Researcher: This site on thioredoxin from Rikenellaceae is mostly loops, presenting a tryptophan, prolines, charged side chains and backbone groups that can bond with water. A binder has to cover the greasy parts while giving the polar ones new partners.

The target sequence is: MNNFKQTISRTTPTLVDFYATWCGPCRTMHPILDRLAETLGSRVTILRYDIDDPQNAELVAEHSVRSVPTLVLYRAGRVAWRGSGVVSADHLADIIARIEKER

The starting binder, a nanobody, is: EVQLVESGGGLVQAGGSLRLFCAASGFTVSDSLMAWLRQAPGKRREWVALIKPDGTTNYADSVKDRFTISRDNAKNTVSLQMNSLKPEDTAIYFCAREVDGLQYLWGQGTQVTVSS

Modelled complex:
């Protein structure tokens, strides 16, 4: 079981994907995230949360999730970027590269 | 600003009927895929009904022939007529919109409680 707060506190960026199984755009996003993980390897941690799973209800509420997919990028415990909807792997990689250069 | 506001929920006896409404602002409902979702206590949220821009409708098997999705383009609303209600239909019902195949978003929900 991943400790969400421990994971997002790392200096390695954590990309959090809020999704739903009934969501077509979320299904488009999943292979994009798989490719990003293959490309970046240990440079990013990817966590995925089903918004309809009751175990995730508090986490979903804390992030004010009202659309899917919702993507949140954390570094060192802080939100570095947030977006809604399908985003390309190249765009995400550019965002992650920018975050990595910040001291 | 895009908003979806659900209404029409309430308490109803089994076998009864209820009509839900979804008021939309910031977009035209006939241009989007619109849907109703529901979430029963302690259960996963599930798809109930949808209506596409071309007017095509689809329903979950559990509500087929009992529920009807429709829209009123003049009022920019989507409705869900629910007939022959069962206690199993008790849930928070959400109006949802698919945005250009890129995301789904939803409103605050309206509670439907069906008593035996």
């Amino acid at each position: 079981m991943n400790n969400f707060k421990q994971t997002i506190s790392r200096t390695t960026p954590t990309l959090v994907d809020f999704y739903a199984t009934w969501c077509g755009p979320c299904r488009t996003m999943h292979p994009i995230l798989d490719r990003l993980a293959e490309t970046l390897g240990s440079r990013v941690t990817i966590l995925r949360y089903d918004i309809d799973d009751p175990q995730n209800a508090e986490l979903v509420a804390e992030h004010s999730v009202r659309s899917v997919p919702t993507l949140v990028l954390y570094r060192a415990g802080r939100v570095a970027w947030r977006g809604s909807g399908v985003v390309s792997a190249d765009h995400l990689a550019d965002i992650i590269a920018r975050i990595e250069k910040e001291r | 600003e895009v908003q979806l506001v659900e209404s029409g929920g309430g308490l109803v006896q089994a076998g009864g009927s209820l009509r839900l409404f979804c008021a939309a602002s910031g977009f035209t409902v006939s241009d989007s895929l619109m849907a109703w979702l529901r979430q029963a206590p302690g259960k996963r949220r599930e798809w109930v009904a949808l209506i596409k821009p071309d007017g095509t409708t689809n329903y979950a098997d559990s509500v087929k022939d009992r529920f009807t999705i429709s829209r009123d383009n003049a009022k920019n609303t989507v409705s869900l007529q629910m007939n022959s209600l069962k206690p199993e239909d008790t849930a928070i019902y959400f109006c949802a919109r698919e945005v250009d195949g890129l995301q789904y978003l939803w409103g605050q929900g309206t509670q439907v409680t069906v008593s035996s």

Numbering runs sequentially along each chain, not by an antibody scheme. How do the two meet?

Modeller: Every structure and outcome here is a computed prediction, not a laboratory measurement. In the binder's framework, Leu37 and Trp106 lie against target Trp22, while Arg44 and Arg45 form salt bridges with target Asp50 and Asp52, respectively. Binder Leu102 and Tyr104, in the CDR3 loop, and Trp106 just beyond it make backbone hydrogen bonds with target Val86, Val68 and Arg66, in that order.

Researcher: With that as the baseline, what happens to binding in the T56R and D100E variant?

Modeller: It is predicted to stay put. Binder position 56 in CDR2 gains a positive charge, and the acid at 100 in CDR3 lengthens, but neither touches the target consistently before or after. Binder Leu102 loses its packing against target Val86 at no evident cost. The baseline stays.

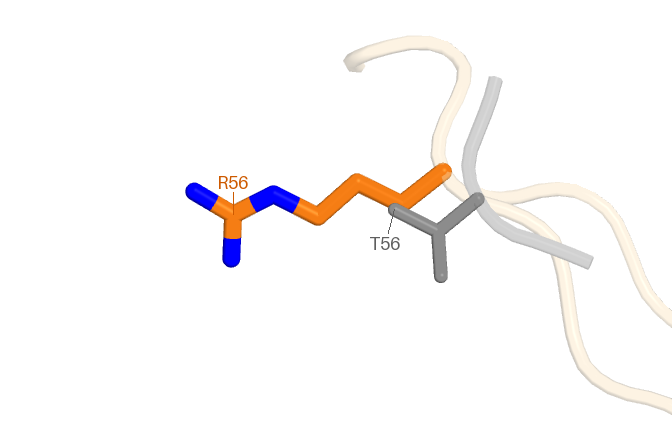
T56R, with no target residue near enough to draw; close-ups show old side chains in gray, new ones in orange and target residues in blue. Dashes in these pictures mark polar contacts in a single prediction; the discussion ignores those that don't recur across predictions.

Researcher: What happens to binding when the binder carries E98P?

Modeller: Predicted binding deteriorates. Glu98 in CDR3 only grazes target Pro25, and with proline the binder has no reliable placement. Proline restricts the backbone and removes its amide hydrogen, so the cause may be a distorted loop.

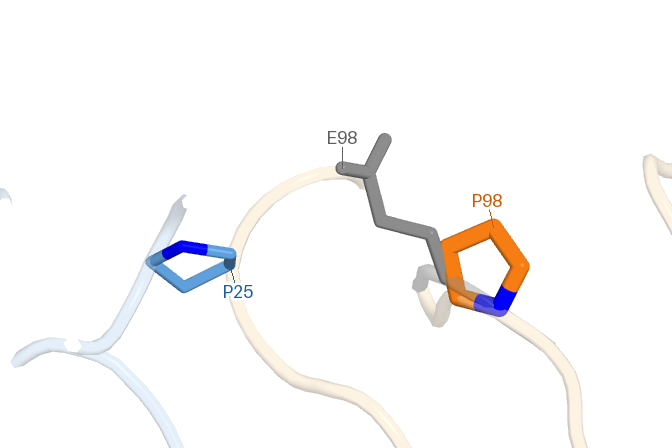
E98P beside target Pro25.

Researcher: Predict the consequence of G101H with Q103H for target engagement.

Modeller: Weaker engagement is expected. In the baseline's CDR3, Gly101 brushes target Pro25 and Gln103 rests on target Ser84 and Gly85. Two imidazole rings may be hard to accommodate, but the variant's arrangement is too uncertain to show that, and neither mutation can be singled out.

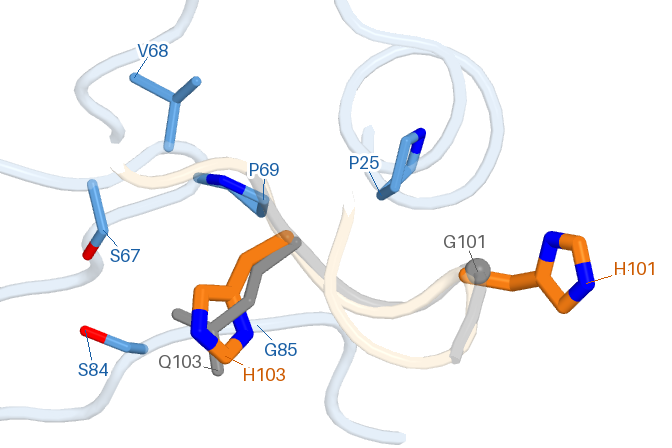
Q103H and G101H near target Pro25, Ser84 and Gly85.

Researcher: Does the Y104R variant bind more tightly than the baseline?

Modeller: No, less tightly, by prediction. Binder Tyr104 lies against target Trp22, Cys23 and the helix residue Pro25. Arginine offers this largely nonpolar patch a flexible, charged chain in place of a ring, which plausibly explains why no dependable complex emerges.

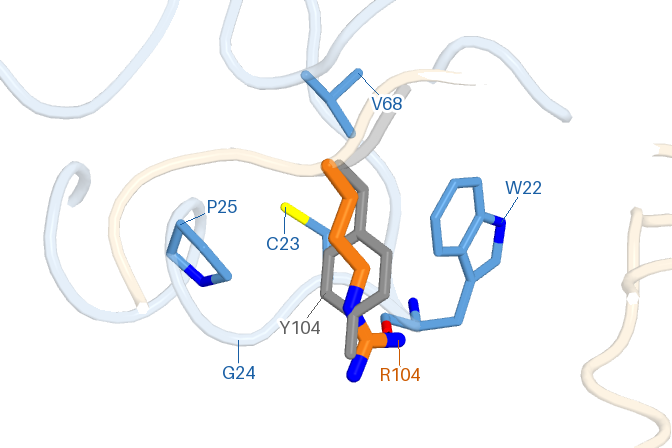
Y104R with target Trp22, Cys23, Pro25 and Val68.

Researcher: Is the G101S and Q103E variant an upgrade or a downgrade?

Modeller: Neither; it is a predicted sideways move. Binder Ser101 skims target Pro25, as glycine does, and also Val86. Binder Glu103 keeps glutamine's packing, extends it to target Ser67, and hydrogen bonds to target Ser67 and Ser84. Those bonds may only repay the cost of stripping water from a carboxylate. Neither mutation is kept.

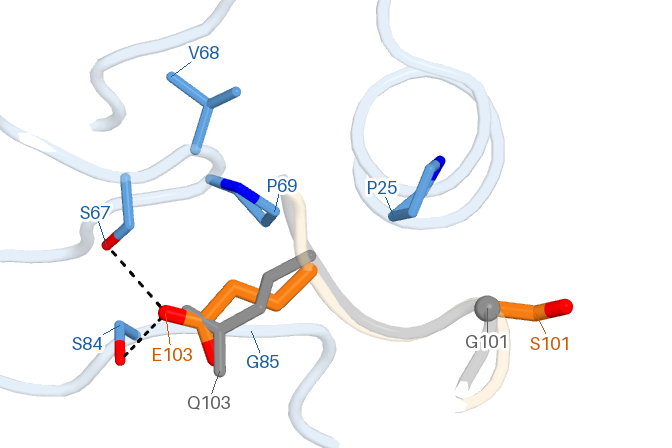
Q103E and G101S near target Pro25, Ser67, Ser84 and Gly85.

Researcher: What happens to binding in the L102Y and L105D variant?

Modeller: Modelled binding stays about the same. Binder Tyr102 retains leucine's contacts with target Val86, adding packing on Gly85 and a hydrogen bond to the Ser84 backbone. At CDR3 position 105, leucine rests on target Ser67, whereas aspartate only grazes it and Arg66. A gain and a loss may cancel, and the baseline stands.

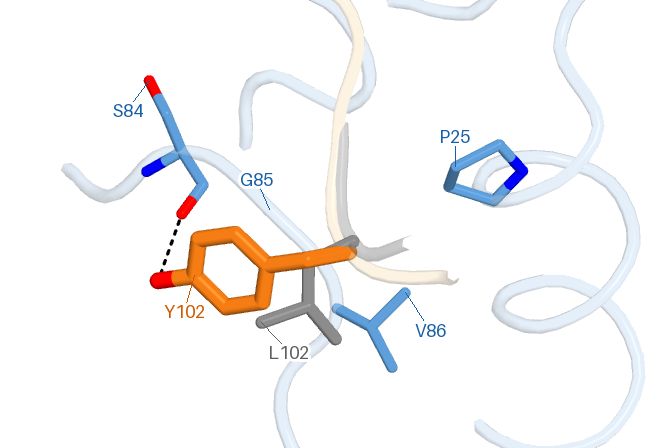
L102Y beside target Ser84, Gly85 and Val86.

Researcher: What happens when the binder carries L102I and Y104H?

Modeller: Binding is expected to deteriorate. The original residues pair with the target backbone at Val86 and Val68, and their replacements cannot be placed with confidence. Histidine, smaller and more polar than tyrosine, may cover target Trp22 and Pro25 less well, though this pair alone cannot assign blame.

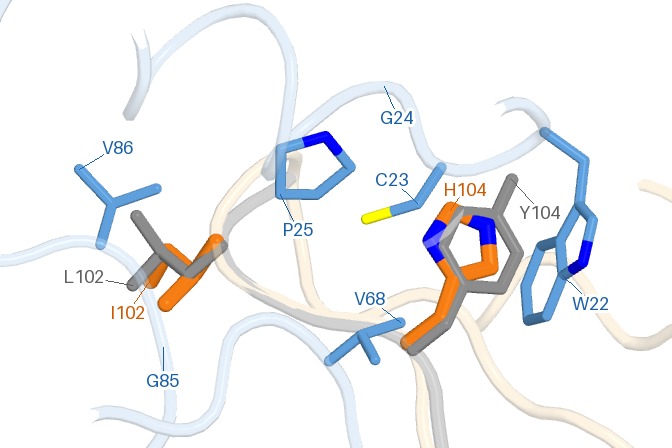
Y104H and L102I with target Trp22, Pro25, Val68 and Val86.

Researcher: Predict the consequence of G101I with L105Y.

Modeller: Much weaker engagement is predicted. Binder Gly101 sits lightly by target Pro25, and binder Leu105 against target Ser67. Both mutations add bulk, and losing glycine also limits how the loop bends. Either could matter, but there is no trustworthy arrangement to inspect.

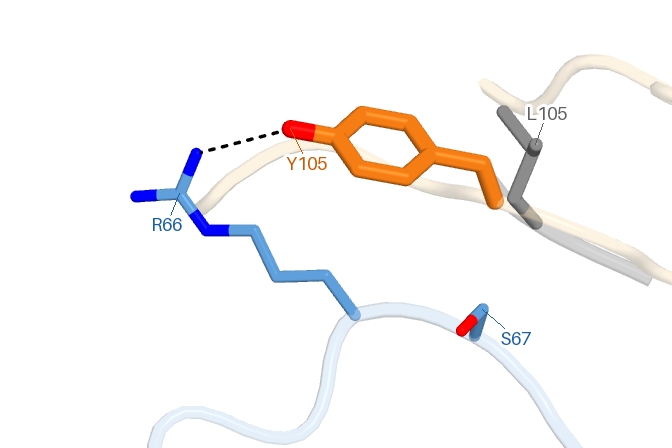
L105Y beside target Arg66 and Ser67.

Researcher: Does the variant with L102I alone bind more tightly than the baseline?

Modeller: No, about as tightly in the prediction, so leucine stays. Binder Ile102 holds the backbone bond to target Val86 while its packing shifts to target Gly85, which binder Gln103 stops resting on. This tolerance points to Y104H as the likelier problem in the earlier pair.

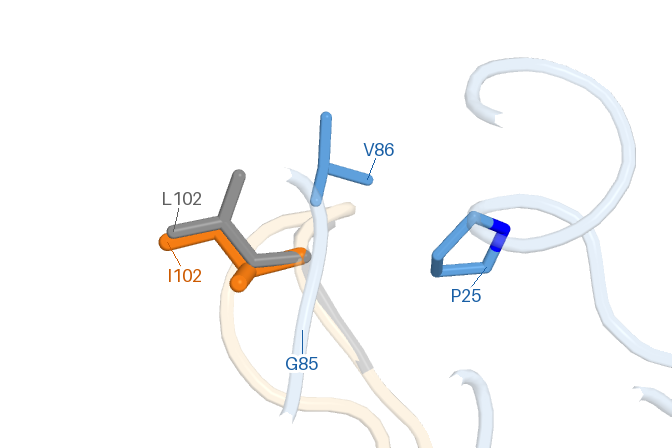
L102I with target Pro25, Gly85 and Val86.

Researcher: Is the E98F and L105T variant an upgrade or a downgrade?

Modeller: A predicted downgrade. Binder Phe98 presses on target Pro25, which glutamate hardly reaches, and binder Thr105 adds a hydrogen bond to the packing on target Ser67. Binder Gln103 also bonds to the target's Gly85 backbone, and the binder's Tyr104 backbone to target Ser67. These added contacts do not explain the loss.

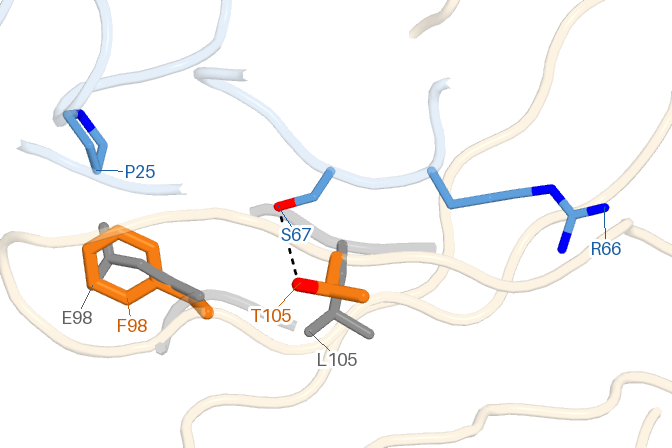
L105T and E98F with target Pro25, Arg66 and Ser67.

Researcher: What happens to binding in the L105M variant?

Modeller: Predicted binding goes up. Methionine lies against target Ser67 as leucine does, and binder Arg45 gains packing on target Trp22. An unbranched, flexible nonpolar chain may let the surfaces settle together more comfortably. L105M joins the baseline.

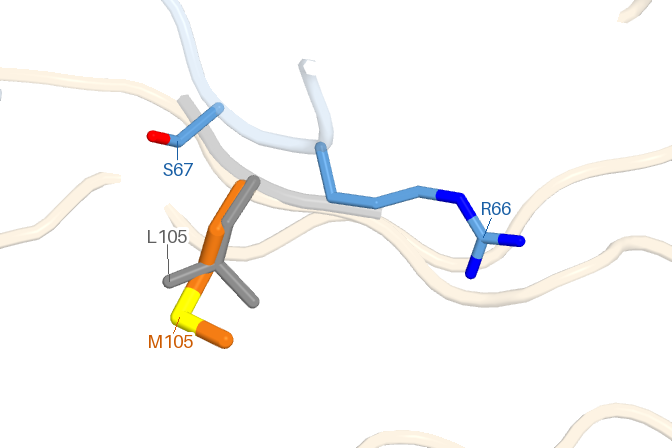
L105M beside target Arg66 and Ser67.

Researcher: What happens when that baseline carries M105S?

Modeller: Computed binding deteriorates. Serine still sits against target Ser67, but binder Arg45 loses its packing on target Trp22. That contact arrives and leaves with methionine, suggesting that position 105 influences how the framework meets the target. Met105 stays.

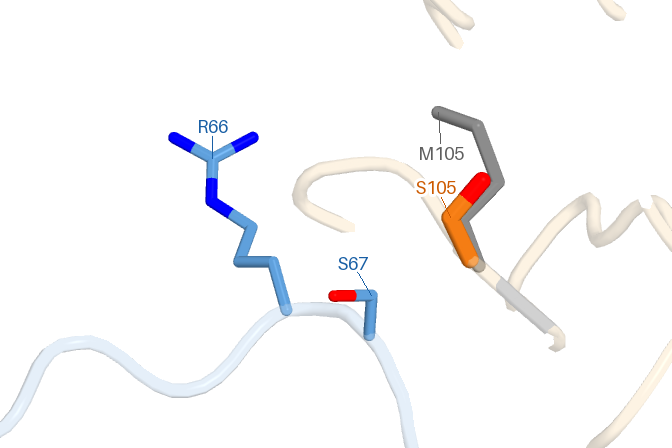
M105S beside target Arg66 and Ser67.

Researcher: Predict the consequence of L102W with Y104N.

Modeller: Far weaker engagement is expected, with no reliable placement of the binder. Tryptophan adds bulk where leucine meets target Val86, and asparagine removes the ring covering target Trp22 and Pro25. Losing that ring fits the earlier results at 104, though the two effects are not separated.

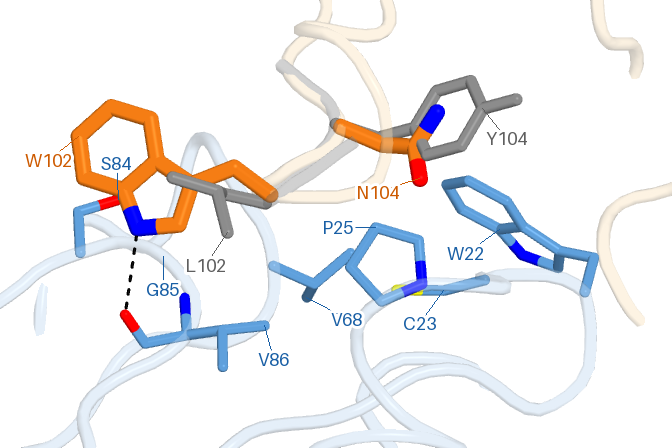
Y104N and L102W with target Trp22, Pro25, Val68 and Val86.

Researcher: Does the G101N and Y104R variant bind more tightly than the baseline?

Modeller: No, it is predicted to bind far less tightly. Both original residues border target Pro25, and the new contacts are too uncertain to describe. Y104R is unfavorable alone in the starting design, so it probably contributes; replacing the flexible Gly101 may add strain.

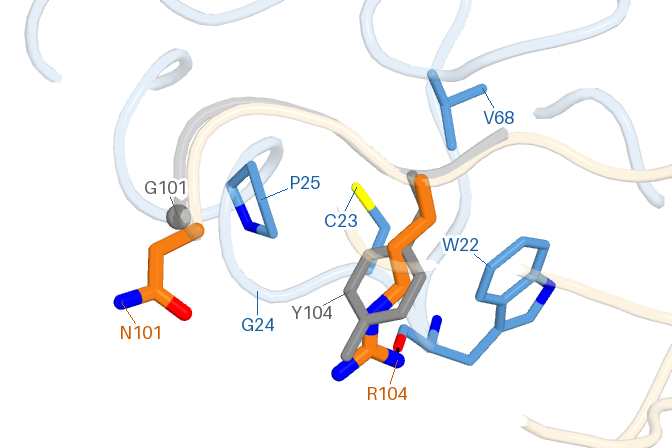
Y104R and G101N near target Trp22, Cys23, Pro25 and Val68.

Researcher: Is L102Y by itself an upgrade or a downgrade?

Modeller: A downgrade, as modelled. Tyrosine keeps the backbone bond to target Val86 but loses leucine's packing there. Binder Gln103 trades its packing on target Ser84 and Gly85 for a hydrogen bond to Ser84. The extra contacts tyrosine makes alongside binder Asp105 are absent alongside Met105, so its fit seems to depend on the rest of the loop.

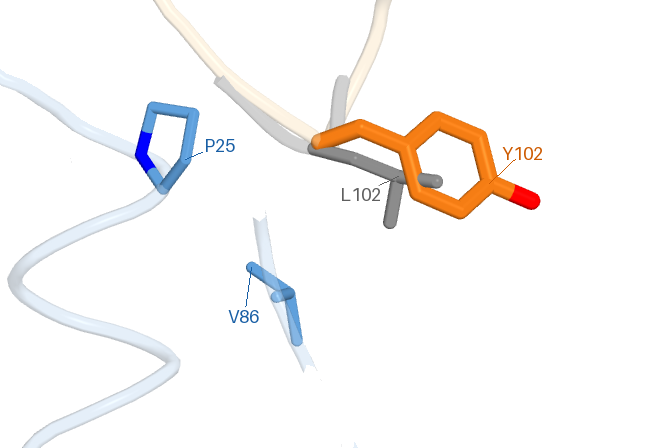
L102Y with target Pro25 and Val86.

Researcher: What happens to binding in the E98D and Q103S variant?

Modeller: It is predicted to go up. Binder Asp98 gives up glutamate's faint contact with target Pro25. Binder Ser103 only skims target Ser84 and Gly85, where glutamine packs, along with Pro25, Val68 and Pro69. Meanwhile, framework Trp47 gains packing on target Trp22 and a hydrogen bond to its backbone, and the binder's Arg45 backbone bonds to target Asp52. Shorter CDR3 side chains may let the framework draw closer. Both mutations enter the baseline, with the credit belonging to the pair.

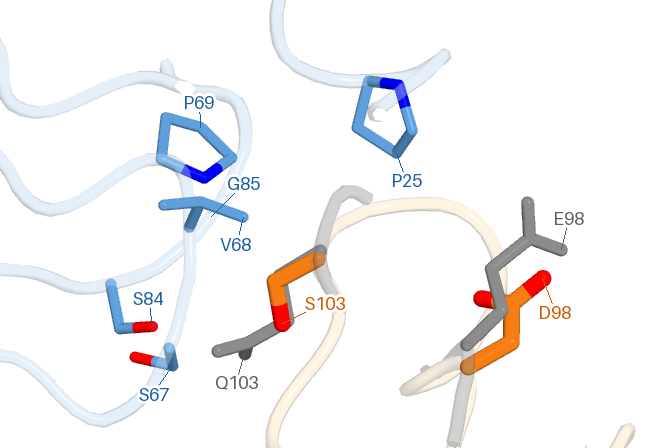
Q103S and E98D near target Pro25, Val68, Pro69, Ser84 and Gly85.

Researcher: What happens when the binder carries T56S and Y104W?

Modeller: Predicted binding improves. Binder position 56 has no stable target contact with either residue. Binder Trp104 keeps tyrosine's packing on target Trp22 and Pro25 and its backbone bond to Val68, while binder Arg45 gains packing on target Asp52. The broader indole may cover the nonpolar patch better, although this variant does not isolate it. Both mutations are carried forward.

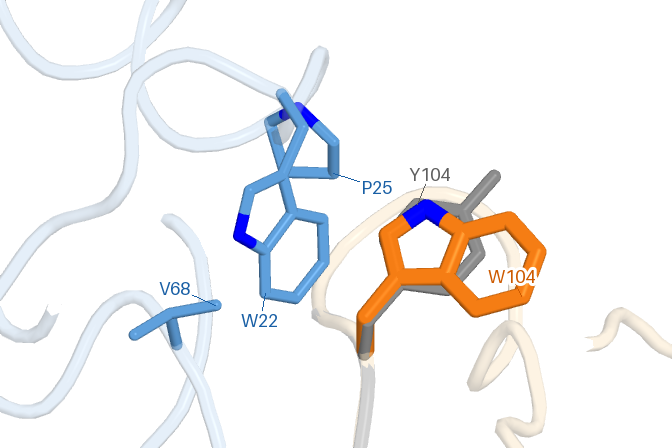
Y104W with target Trp22, Pro25 and Val68.

Researcher: Predict the consequence of S103N with W104Y.

Modeller: Much weaker engagement is predicted. Binder Asn103 replaces serine's light touches with a hydrogen bond to target Ser84 and packing on Gly85. Binder Tyr104 holds target Trp22 and Val68 but no longer packs against Pro25. The framework also loses the hydrogen bonds from Trp47 to target Trp22 and from the Arg45 backbone to target Asp52. A local gain may be unseating the wider interface.

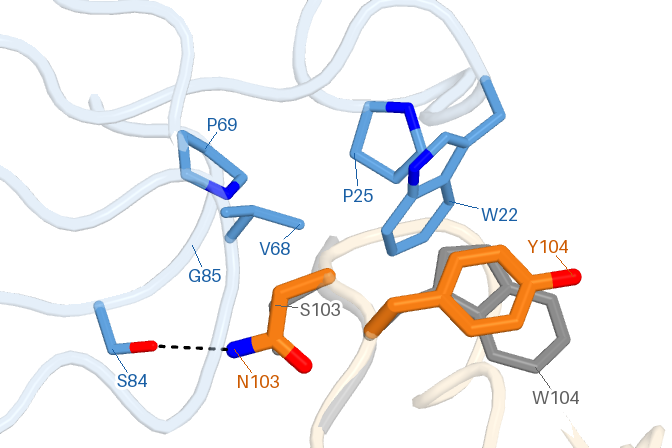
W104Y and S103N with target Trp22, Pro25, Ser84 and Gly85.

Researcher: Does the variant with only W104Y bind more tightly than the baseline?

Modeller: No, less tightly, by prediction. Both rings meet target Trp22 and Pro25, and the backbone bond to target Val68 persists, so the contacts alone do not explain it; ring area is a plausible reason. Since binder Ser56 remains, this isolates a benefit from tryptophan. The larger drop with S103N included suggests that asparagine carries its own cost.

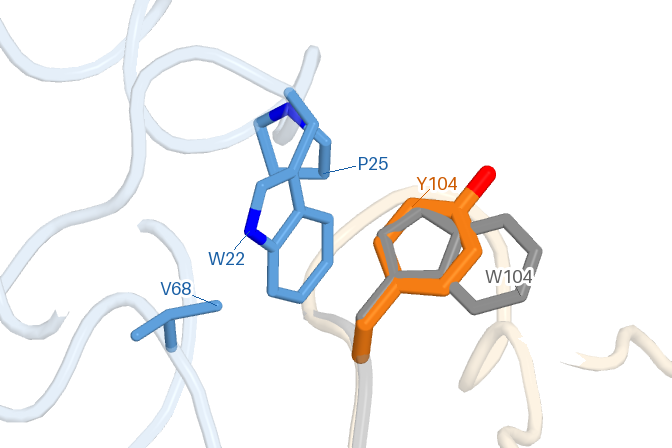
W104Y with target Trp22, Pro25 and Val68.

Researcher: Which design comes out best overall?

Modeller: The one carrying T56S, E98D, Q103S, Y104W and L105M, which is predicted to bind far better than the start.

Its sequence is: EVQLVESGGGLVQAGGSLRLFCAASGFTVSDSLMAWLRQAPGKRREWVALIKPDGSTNYADSVKDRFTISRDNAKNTVSLQMNSLKPEDTAIYFCARDVDGLSWMWGQGTQVTVSS

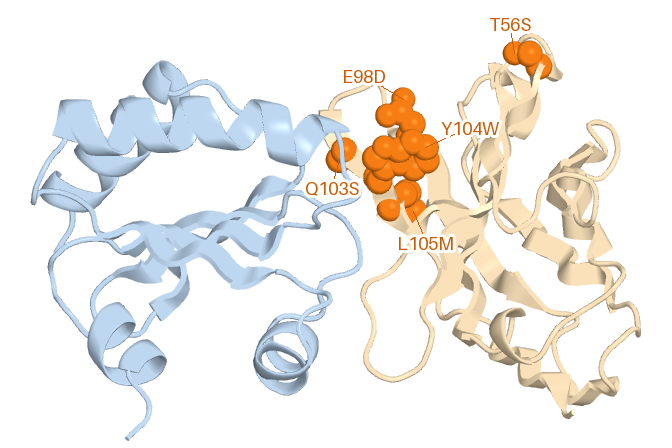
The whole final complex, with the target in pale blue, the binder in pale orange and side chains that differ from the start as orange spheres.

Researcher: What does this target want from a binder?

Modeller: The predictions favor surrounding target Trp22 with binder Leu37, Arg45, Trp47, Trp104 and Trp106, the last also covering target Ile51 and Val65 through Val68. Binder Arg44 and Arg45 supply positive partners for target Asp50 and Asp52, although no variant tests these framework residues. Backbone bonds from binder positions 102, 104 and 106 fasten the chain to target Val86, Val68 and Arg66.

Within CDR3, the predictions favor a large aromatic at 104, tryptophan above tyrosine, with flexible, nonpolar methionine at 105 and aliphatic leucine or isoleucine at 102. They prefer short residues at 98 and 103, aspartate and serine together, and tolerate glycine or serine at 101. They disfavor proline at 98, and arginine or smaller polar residues at 104. Larger residues at 101 also fare poorly, though always in company with another mutation. Extra hydrogen bonds to the target's serines bring no predicted gain in these variants, so judge a loop mutation by how the whole binder sits around target Trp22.